# Designing a minibinder against Kitasatospora MutT

The target was the 8-oxo-dGTP pyrophosphatase MutT (NUDIX family) from Kitasatospora.

Target sequence: MPWDRTQFTTPPRRRIAGQAVLIHPQDRTVLLLELAHHPCLALPGGHSRSDEEPRATVLRLVRAQLGLALPFTGADLATVDYSRAKPEAGVCEGYNFVFARELTLAQAVMARPHEAAGPELRAIHWVRVAELPTVCADYHVRRVTEAASWLADAASAVLLNNGALA

Starting binder sequence: MFDSKFSFDENSKDAKELKKLLKKLSKNGDIKYEKKGNRIIYYLSFKSDKDEKELAKLLEKYESK

Co-folded model of the target and the binder:
């Protein structure tokens, strides 16, 4: 078969998202969002725009959601979580790039629901890692615990598959 | 309810200055606290960026010691 450019011009669809695991410097709790009409708390972040790299996604959304201008770099990437498609729900496969930082105390105090996020962002919560299973979906728990471990031990980033080790 | 938290040693030489600021800020926001040994844990809800930045600036000063 001749070489085919379609893998460059019309590749398979993939969701790309960036999320931030933000750690309180004094008690190692994790910052989570309470969204209106959602039963589970969520990490700061969301889906990338067109031509937006995951680091820029996380930088933009943390600012918009929390009013924080955090200097994320590629070195802050703690894990990447591949999510398989769920055809019955119309959800395509994707990648979530999880960045992690321990906040300064000043940054932690300044974090709050920001006007730019709109009324859907109801509140923020500082949650201990051990309590995550009571407030988050299982795959979020795994993302957070991996990122917190990465920050503590400077371990190599790991690849996840729906929150499990790949 | 409360967006922010931090803890502080109530016997620190800086505690008087901090408590004075928190008393001022409590007029325009909600502050609760609990005591845990020699530390006080403050839980805060600010309505404005100005109050939040004033507290953050003071905490940065103490952290630089």
């Amino acid at each position: 078969m001749p070489w085919d450019r379609t893998q460059f011009t019309t590749p398979p669809r993939r969701r790309i998202a960036g999320q931030a695991v933000l750690i309180h410097p004094q008690d190692r709790t994790v910052l989570l969002l309470e969204l209106a009409h959602h039963p589970c708390l969520a990490l700061p972040g969301g889906h990338s725009r067109s031509d937006e790299e995951p680091r820029a996604t996380v930088l933009r959304l943390v600012r918009a959601q929390l009013g924080l201008a955090l200097p994320f770099t590629g070195a802050d990437l703690a894990t990447v979580d591949y999510s398989r498609a769920k055809p019955e729900a119309g959800v395509c496969e994707g990648y979530n790039f999880v960045f992690a930082r321990e906040l300064t105390l000043a940054q932690a105090v300044m974090a709050r629901p920001h006007e730019a996020a709109g009324p859907e962002l109801r509140a923020i919560h500082w949650v201990r890692v051990a309590e995550l299973p009571t407030v988050c979906a299982d795959y979020h728990v795994r993302r957070v615990t991996e990122a917190a471990s990465w920050l503590a031990d400077a371990a190599s980033a790991v690849l996840l598959n729906n929150g499990a080790l790949a | 309810m409360f967006d922010s938290k931090f803890s502080f040693d109530e016997n620190s030489k800086d505690a008087k200055e901090l408590k004075k600021l928190l008393k001022k800020l409590s007029k325009n926001g909600d502050i609760k606290y609990e005591k845990k040994g020699n530390r006080i844990i403050y839980y805060l809800s600010f309505k404005s960026d100005k109050d939040e930045k004033e507290l953050a600036k003071l905490l940065e000063k103490y952290e630089s010691k």

All structures and effects on binding described here were computed, not measured.

## The first strand and nearby loops

Round 1 tried K5->H + S7->E in the binder, and predicted affinity rose sharply. K5, in the first strand, had made a salt bridge to the target's D27 and a hydrogen bond to its T29. Histidine exchanged these for hydrogen bonds to target H24 and D27, while keeping the backbone bond to H24 and the packing against H24 and W126. At binder position 7, glutamate kept the backbone bond to target Q26 but lost serine's additional hydrogen bond. A compact polar ring may suit the two aromatic neighbours, though this round alone could not separate the replacements. The pair became the current lead.

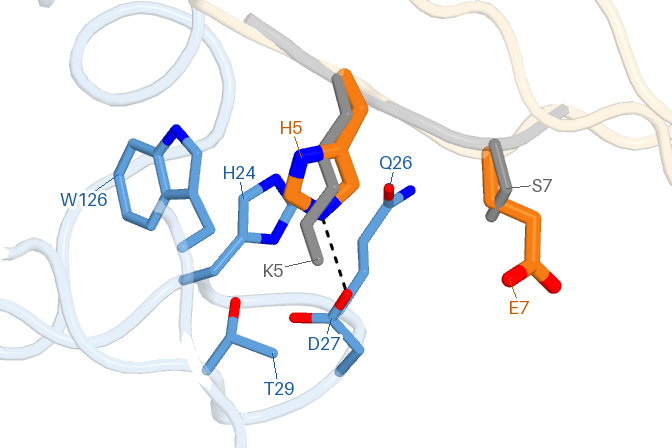
K5->H + S7->E near target H24, Q26, D27, T29 and W126, with old side chains gray, new ones orange and target residues blue. These views use one predicted model apiece and draw its polar contacts as dashes; only those that persist from model to model count as bonds in the text.

In round 2, S12->D gave a better predicted binder and was carried forward. Neither residue at this loop position made steady contact with the target, and elsewhere binder E60 stopped touching target A106. The contacts did not explain the gain.

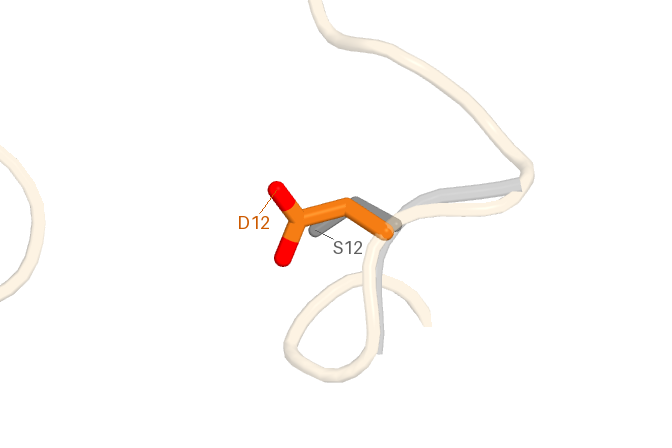
S12->D, with no target residue close enough to be drawn.

Round 3 combined M1->L + L55->N and came out far behind in the prediction. M1 had lain in a loop with no lasting target contact, whereas L55, in the second helix, had packed against target V109. The variant could not be placed reliably on the target. Putting a polar amide at a hydrophobic contact was the likelier cause, but neither replacement was tested alone.

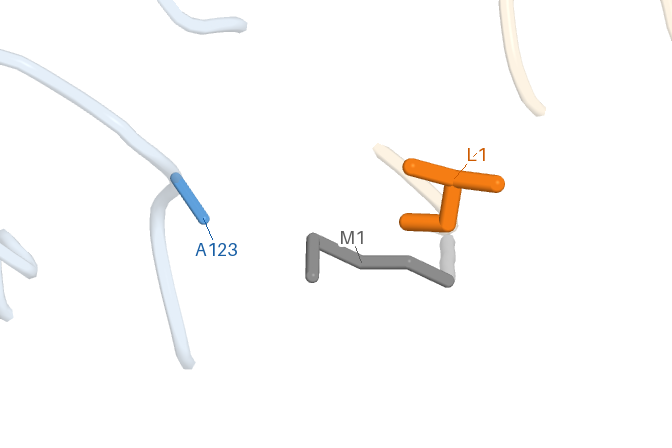
M1->L near target A123, with the variant laid onto the earlier design's pose.

M1->G, in round 4, was predicted to impair binding. Like methionine, glycine had no steady partner on the target. Binder S4 gained a hydrogen bond to the backbone of target A108, and packing against target A106 passed from binder A56 to L59 and E60. These shifts offered no clear reason for the loss, and M1 stayed.

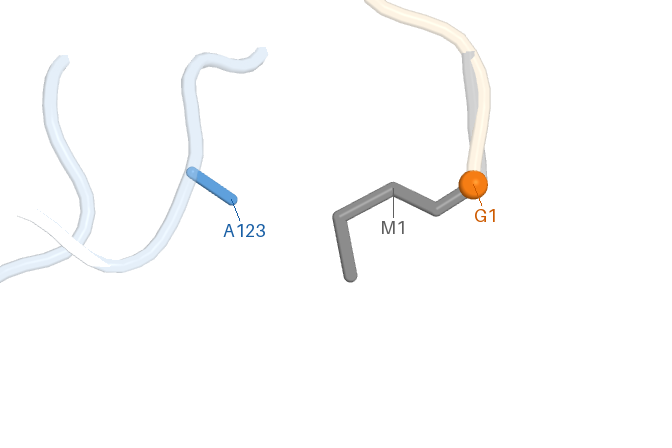
M1->G near target A123.

## Around the target's helix and adjoining loop

With S4->A + E34->K in round 5, predicted affinity fell steeply. Binder S4 had both touched target V109 and hydrogen-bonded to its backbone. Alanine, lacking a hydroxyl, kept only the packing, and binder L44 also lost contact with V109. Position 34, in the second strand, had no steady target contact before or after. The missing hydrogen bond was a plausible cause, although the charge reversal could have contributed.

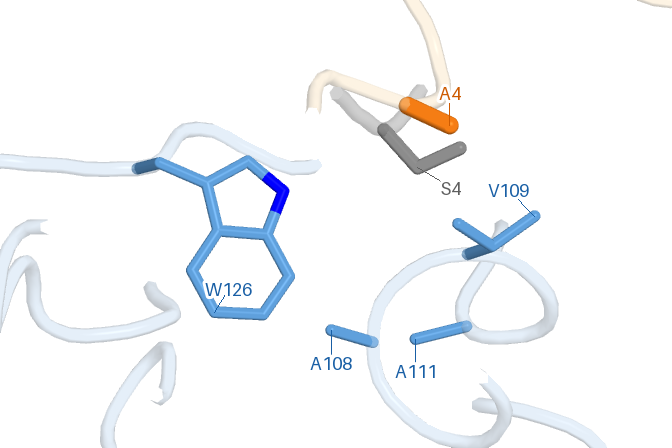
S4->A beside target A108, V109, A111 and W126.

Round 6 introduced L55->Y, which made a far poorer predicted binder. Leucine had rested against target V109, but with tyrosine no dependable bound arrangement emerged. Taken with the earlier asparagine variant, this suggested a site suited to a medium-sized aliphatic side chain, with little tolerance for polarity or a bulky ring.

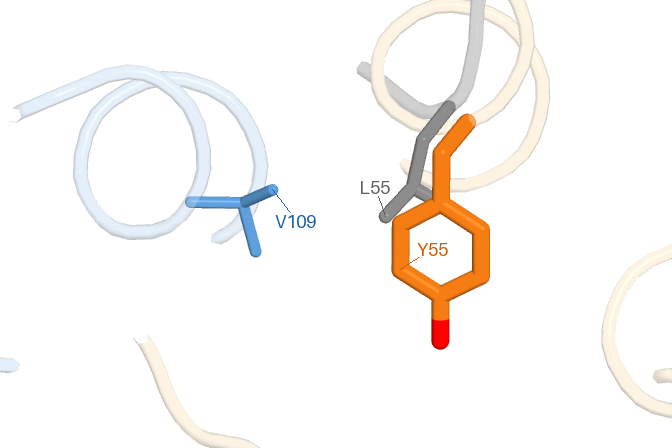
L55->Y beside target V109.

D3->W + F6->Y came out far behind the current lead in the prediction for round 7. Tryptophan kept the backbone bond to target W126, but lay against target P113, A123 and I124 where aspartate had touched R112. Tyrosine stayed on target L105 and traded phenylalanine's contact with V109 for one with Q26. Among other shifts, binder E52 stopped packing against target R112. The larger side chains may have disturbed the seating of the strand, though neither could be blamed individually.

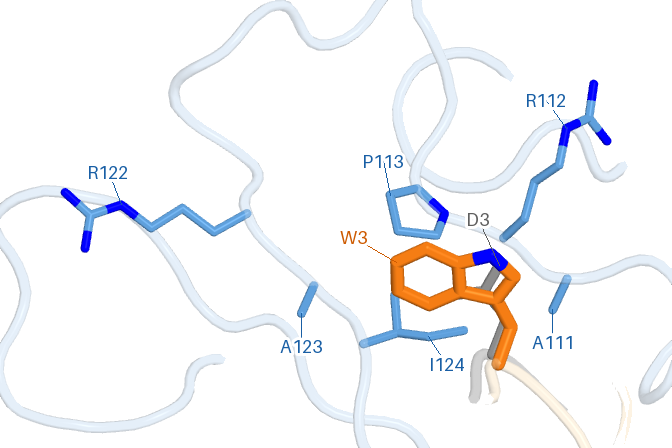
D3->W among target A111, R112, P113, R122, A123 and I124.

Round 8 tested E52->R, which was predicted to improve binding. In the second helix, glutamate had packed against target M110 and R112 and formed a salt bridge with the latter. Arginine kept that packing and added a hydrogen bond to the backbone of target V109, while binder F6 and L44 lost contact with that valine. The new bond apparently outweighed both the lost salt bridge and the closeness of two positive charges. R52 joined the current lead.

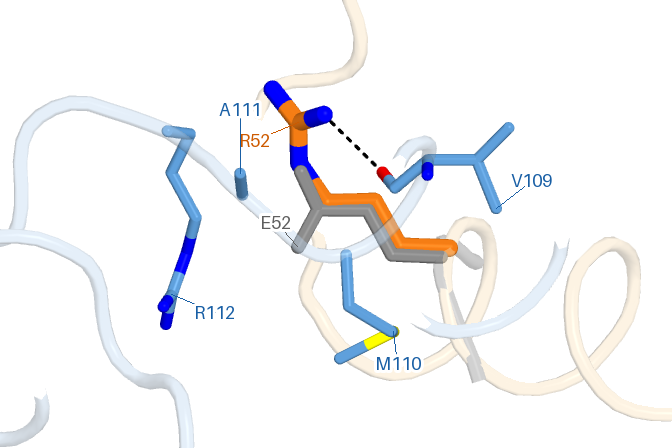
E52->R beside target V109, M110, A111 and R112.

Predicted affinity fell in round 9, with D49->Y + A56->H, both in the second helix. Tyrosine gave up aspartate's salt bridge to target R112 and instead packed against M110 and R112. Histidine retained alanine's contacts with target A106 and M110 and added a hydrogen bond to the A106 backbone. Packing grew elsewhere too, but binder S4 lost its bond to target V109. The added contacts seemingly did not repay the polar ones lost, and neither replacement was kept.

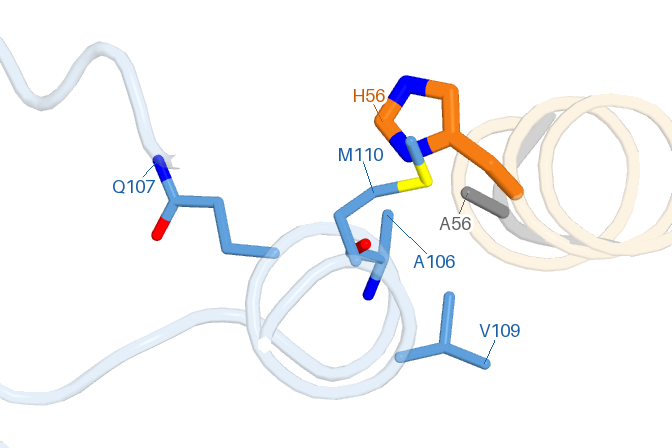
A56->H beside target A106, Q107, V109 and M110.

In round 10, S4->L yielded a poorer predicted binder. Serine's hydrogen bond to the backbone of target V109 gave way to a glancing contact. Binder D3 lost its packing against target I124, and binder L59 against V109, despite gains for binder E7 and R52. Like alanine, leucine has no side-chain donor, which pointed to the hydroxyl as the useful feature.

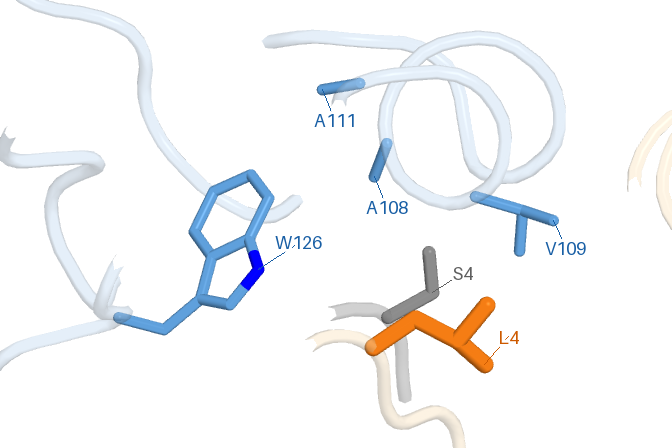
S4->L beside target A108, V109, A111 and W126.

Round 11 brought E63->G, and the variant came out behind in the prediction. Near the end of the binder's second helix, E63 had packed against target T104 and L105 and hydrogen-bonded to the backbone of L105 and A106. A carboxylate suits the exposed amide groups at the start of a helix, so it probably served as a cap. Glycine kept none of these contacts, and the bond from binder S4 moved from target V109 to A108.

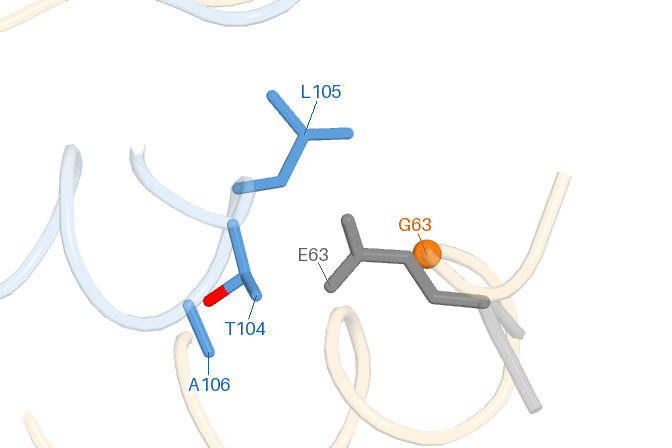
E63->G beside target T104, L105 and A106.

## The strand pairing at target H24 and Q26

H5->T, in round 12, was predicted to impair binding severely. Threonine preserved the backbone bond to target H24, but lost histidine's packing against H24 and W126 and its hydrogen bond to D27. Binder S4 also lost its bond to target V109. Although threonine generally suits strands, it appeared too short to do the work of the ring.

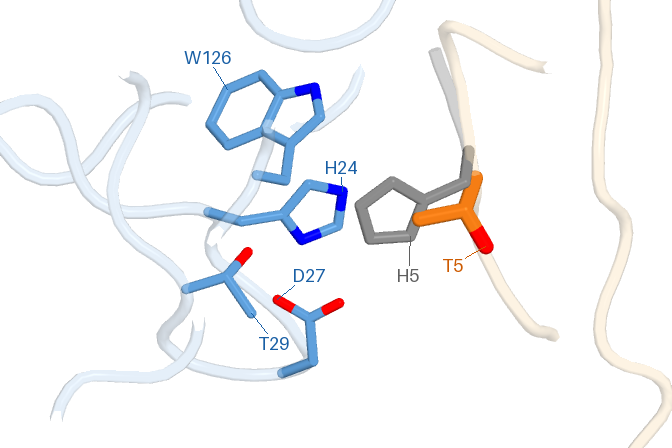
H5->T near target H24, D27, T29 and W126.

Round 13 tried R39->S and left predicted affinity about the same. The arginine, in the third strand, had only grazed target Q26, and serine made no steady contact, as expected of a peripheral position. Binder L55 also lost its contact with target V109 at no evident cost, so that leucine may matter partly for the binder's own fold. The current lead kept R39.

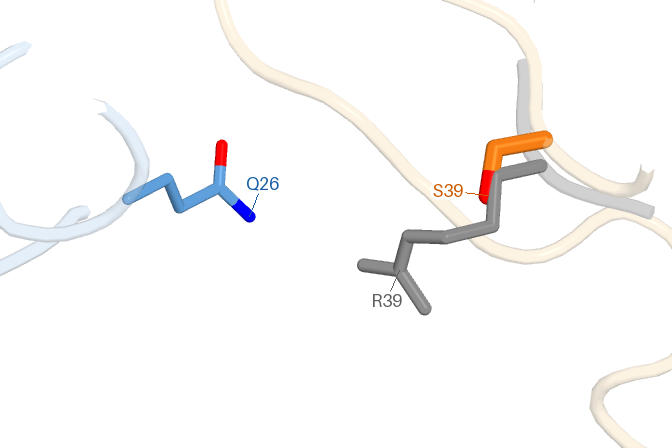
R39->S near target Q26.

The reversion E7->S came out about level in the prediction for round 14. Both residues bonded to target Q26 through the binder's backbone, an interaction that asks little of the side chain. New contacts from binder F6 and R52 to target V109 brought no clear advantage, and E7 stayed.

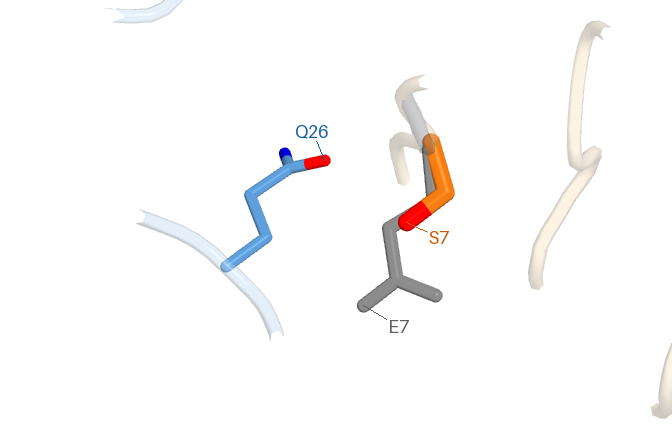
E7->S near target Q26.

Round 15 made the reversion H5->K, and predicted affinity fell. Lysine still packed against target H24 and W126, and it recovered the salt bridge to D27 and the hydrogen bond to T29, so the contacts alone did not explain the drop. Perhaps the rigid ring fitted better than a flexible, charged chain. Together with round 14, this indicated that histidine had been the main source of the gain in round 1.

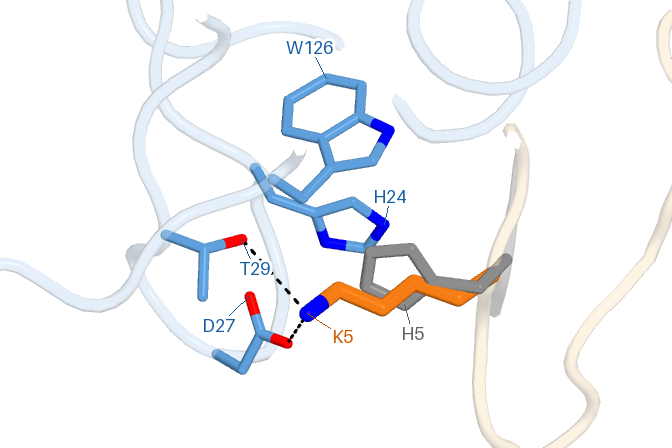
H5->K near target H24, D27, T29 and W126.

In round 16, H5->W + R39->H produced a much poorer predicted binder. Tryptophan kept the backbone bond and spread across target H24, Q26, D27 and W126, but lacked histidine's hydrogen bond to D27. Binder H39 had no lasting target contact. Since position 39 had tolerated serine, the oversized ring at position 5 was the more probable cause, though it was not tested alone.

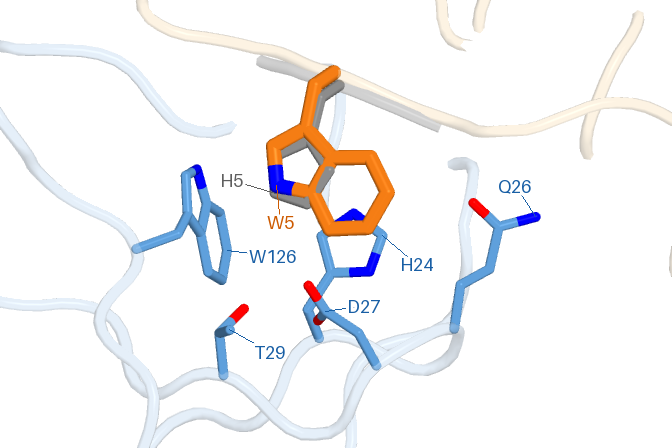
H5->W near target H24, Q26, D27, T29 and W126.

## The start of the target's helix

E63->V, in round 17, was predicted to impair binding. Valine still touched target L105, but lost glutamate's contact with T104 and its hydrogen bonds to the L105 and A106 backbone. The bond from binder S4 again shifted from target V109 to A108. As with glycine, the loss was consistent with a need for a hydrogen-bond acceptor here.

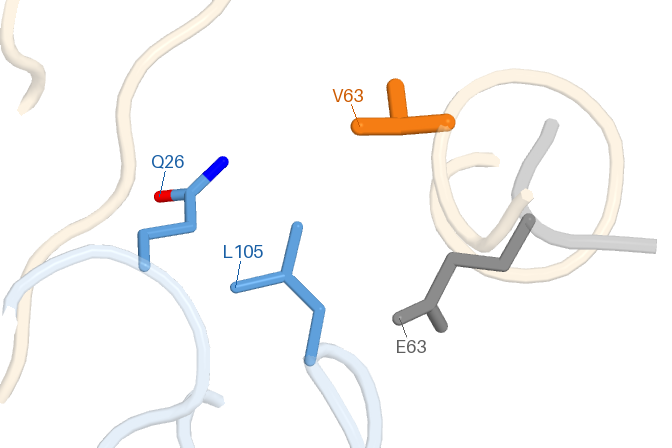
E63->V near target Q26 and L105, with the old binder laid onto the new pose.

## The whole interface

The best design overall was the lead from round 8, carrying K5->H + S7->E + S12->D + E52->R. It was a far better predicted binder than the starting design, and its interface was modelled with confidence.

Final binder sequence: MFDSHFEFDENDKDAKELKKLLKKLSKNGDIKYEKKGNRIIYYLSFKSDKDRKELAKLLEKYESK

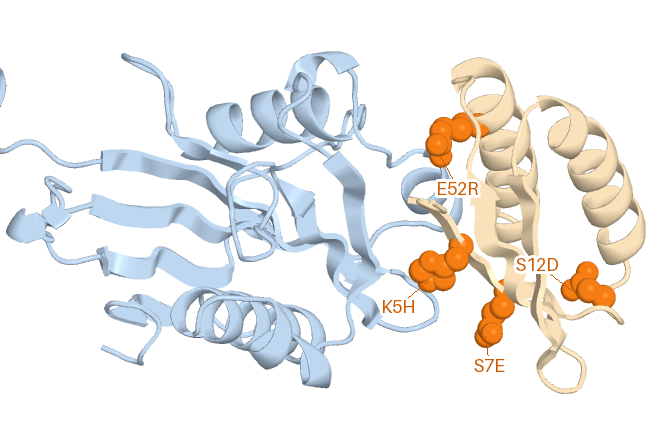
The final complex, with the target pale blue, the binder pale orange and the side chains that differ from the start as orange spheres.

The predictions favored a binder strand whose backbone paired with target W126, H24 and Q26 through positions 3, 5 and 7. Histidine was preferred at position 5, combining aromatic packing with a hydrogen bond to target D27. Position 4 did best with a small hydroxyl reaching the backbone of target V109, while position 7 accepted either serine or glutamate.

Against the target's helix, the favored design laid the nonpolar F6, L55, A56 and L59 over target L105, A106, V109 and M110. Polar binder residues bordered this patch: R52 bonded to the V109 backbone, E63 capped the start of the helix, and D49 paired with target R112. Away from the interface, aspartate was favored at binder position 12 for no evident reason.

The predictions disfavored removing the hydrogen-bonding groups at binder positions 4 and 63, exchanging H5 for a shorter, more flexible or bulkier residue, placing a polar or aromatic side chain at 55, and putting glycine at 1. Paired enlargements at 3 and 6, or at 49 and 56, also fell behind despite making new contacts. On this surface, well-sized side chains and hydrogen bonds to the target's backbone appeared to count for more than added bulk.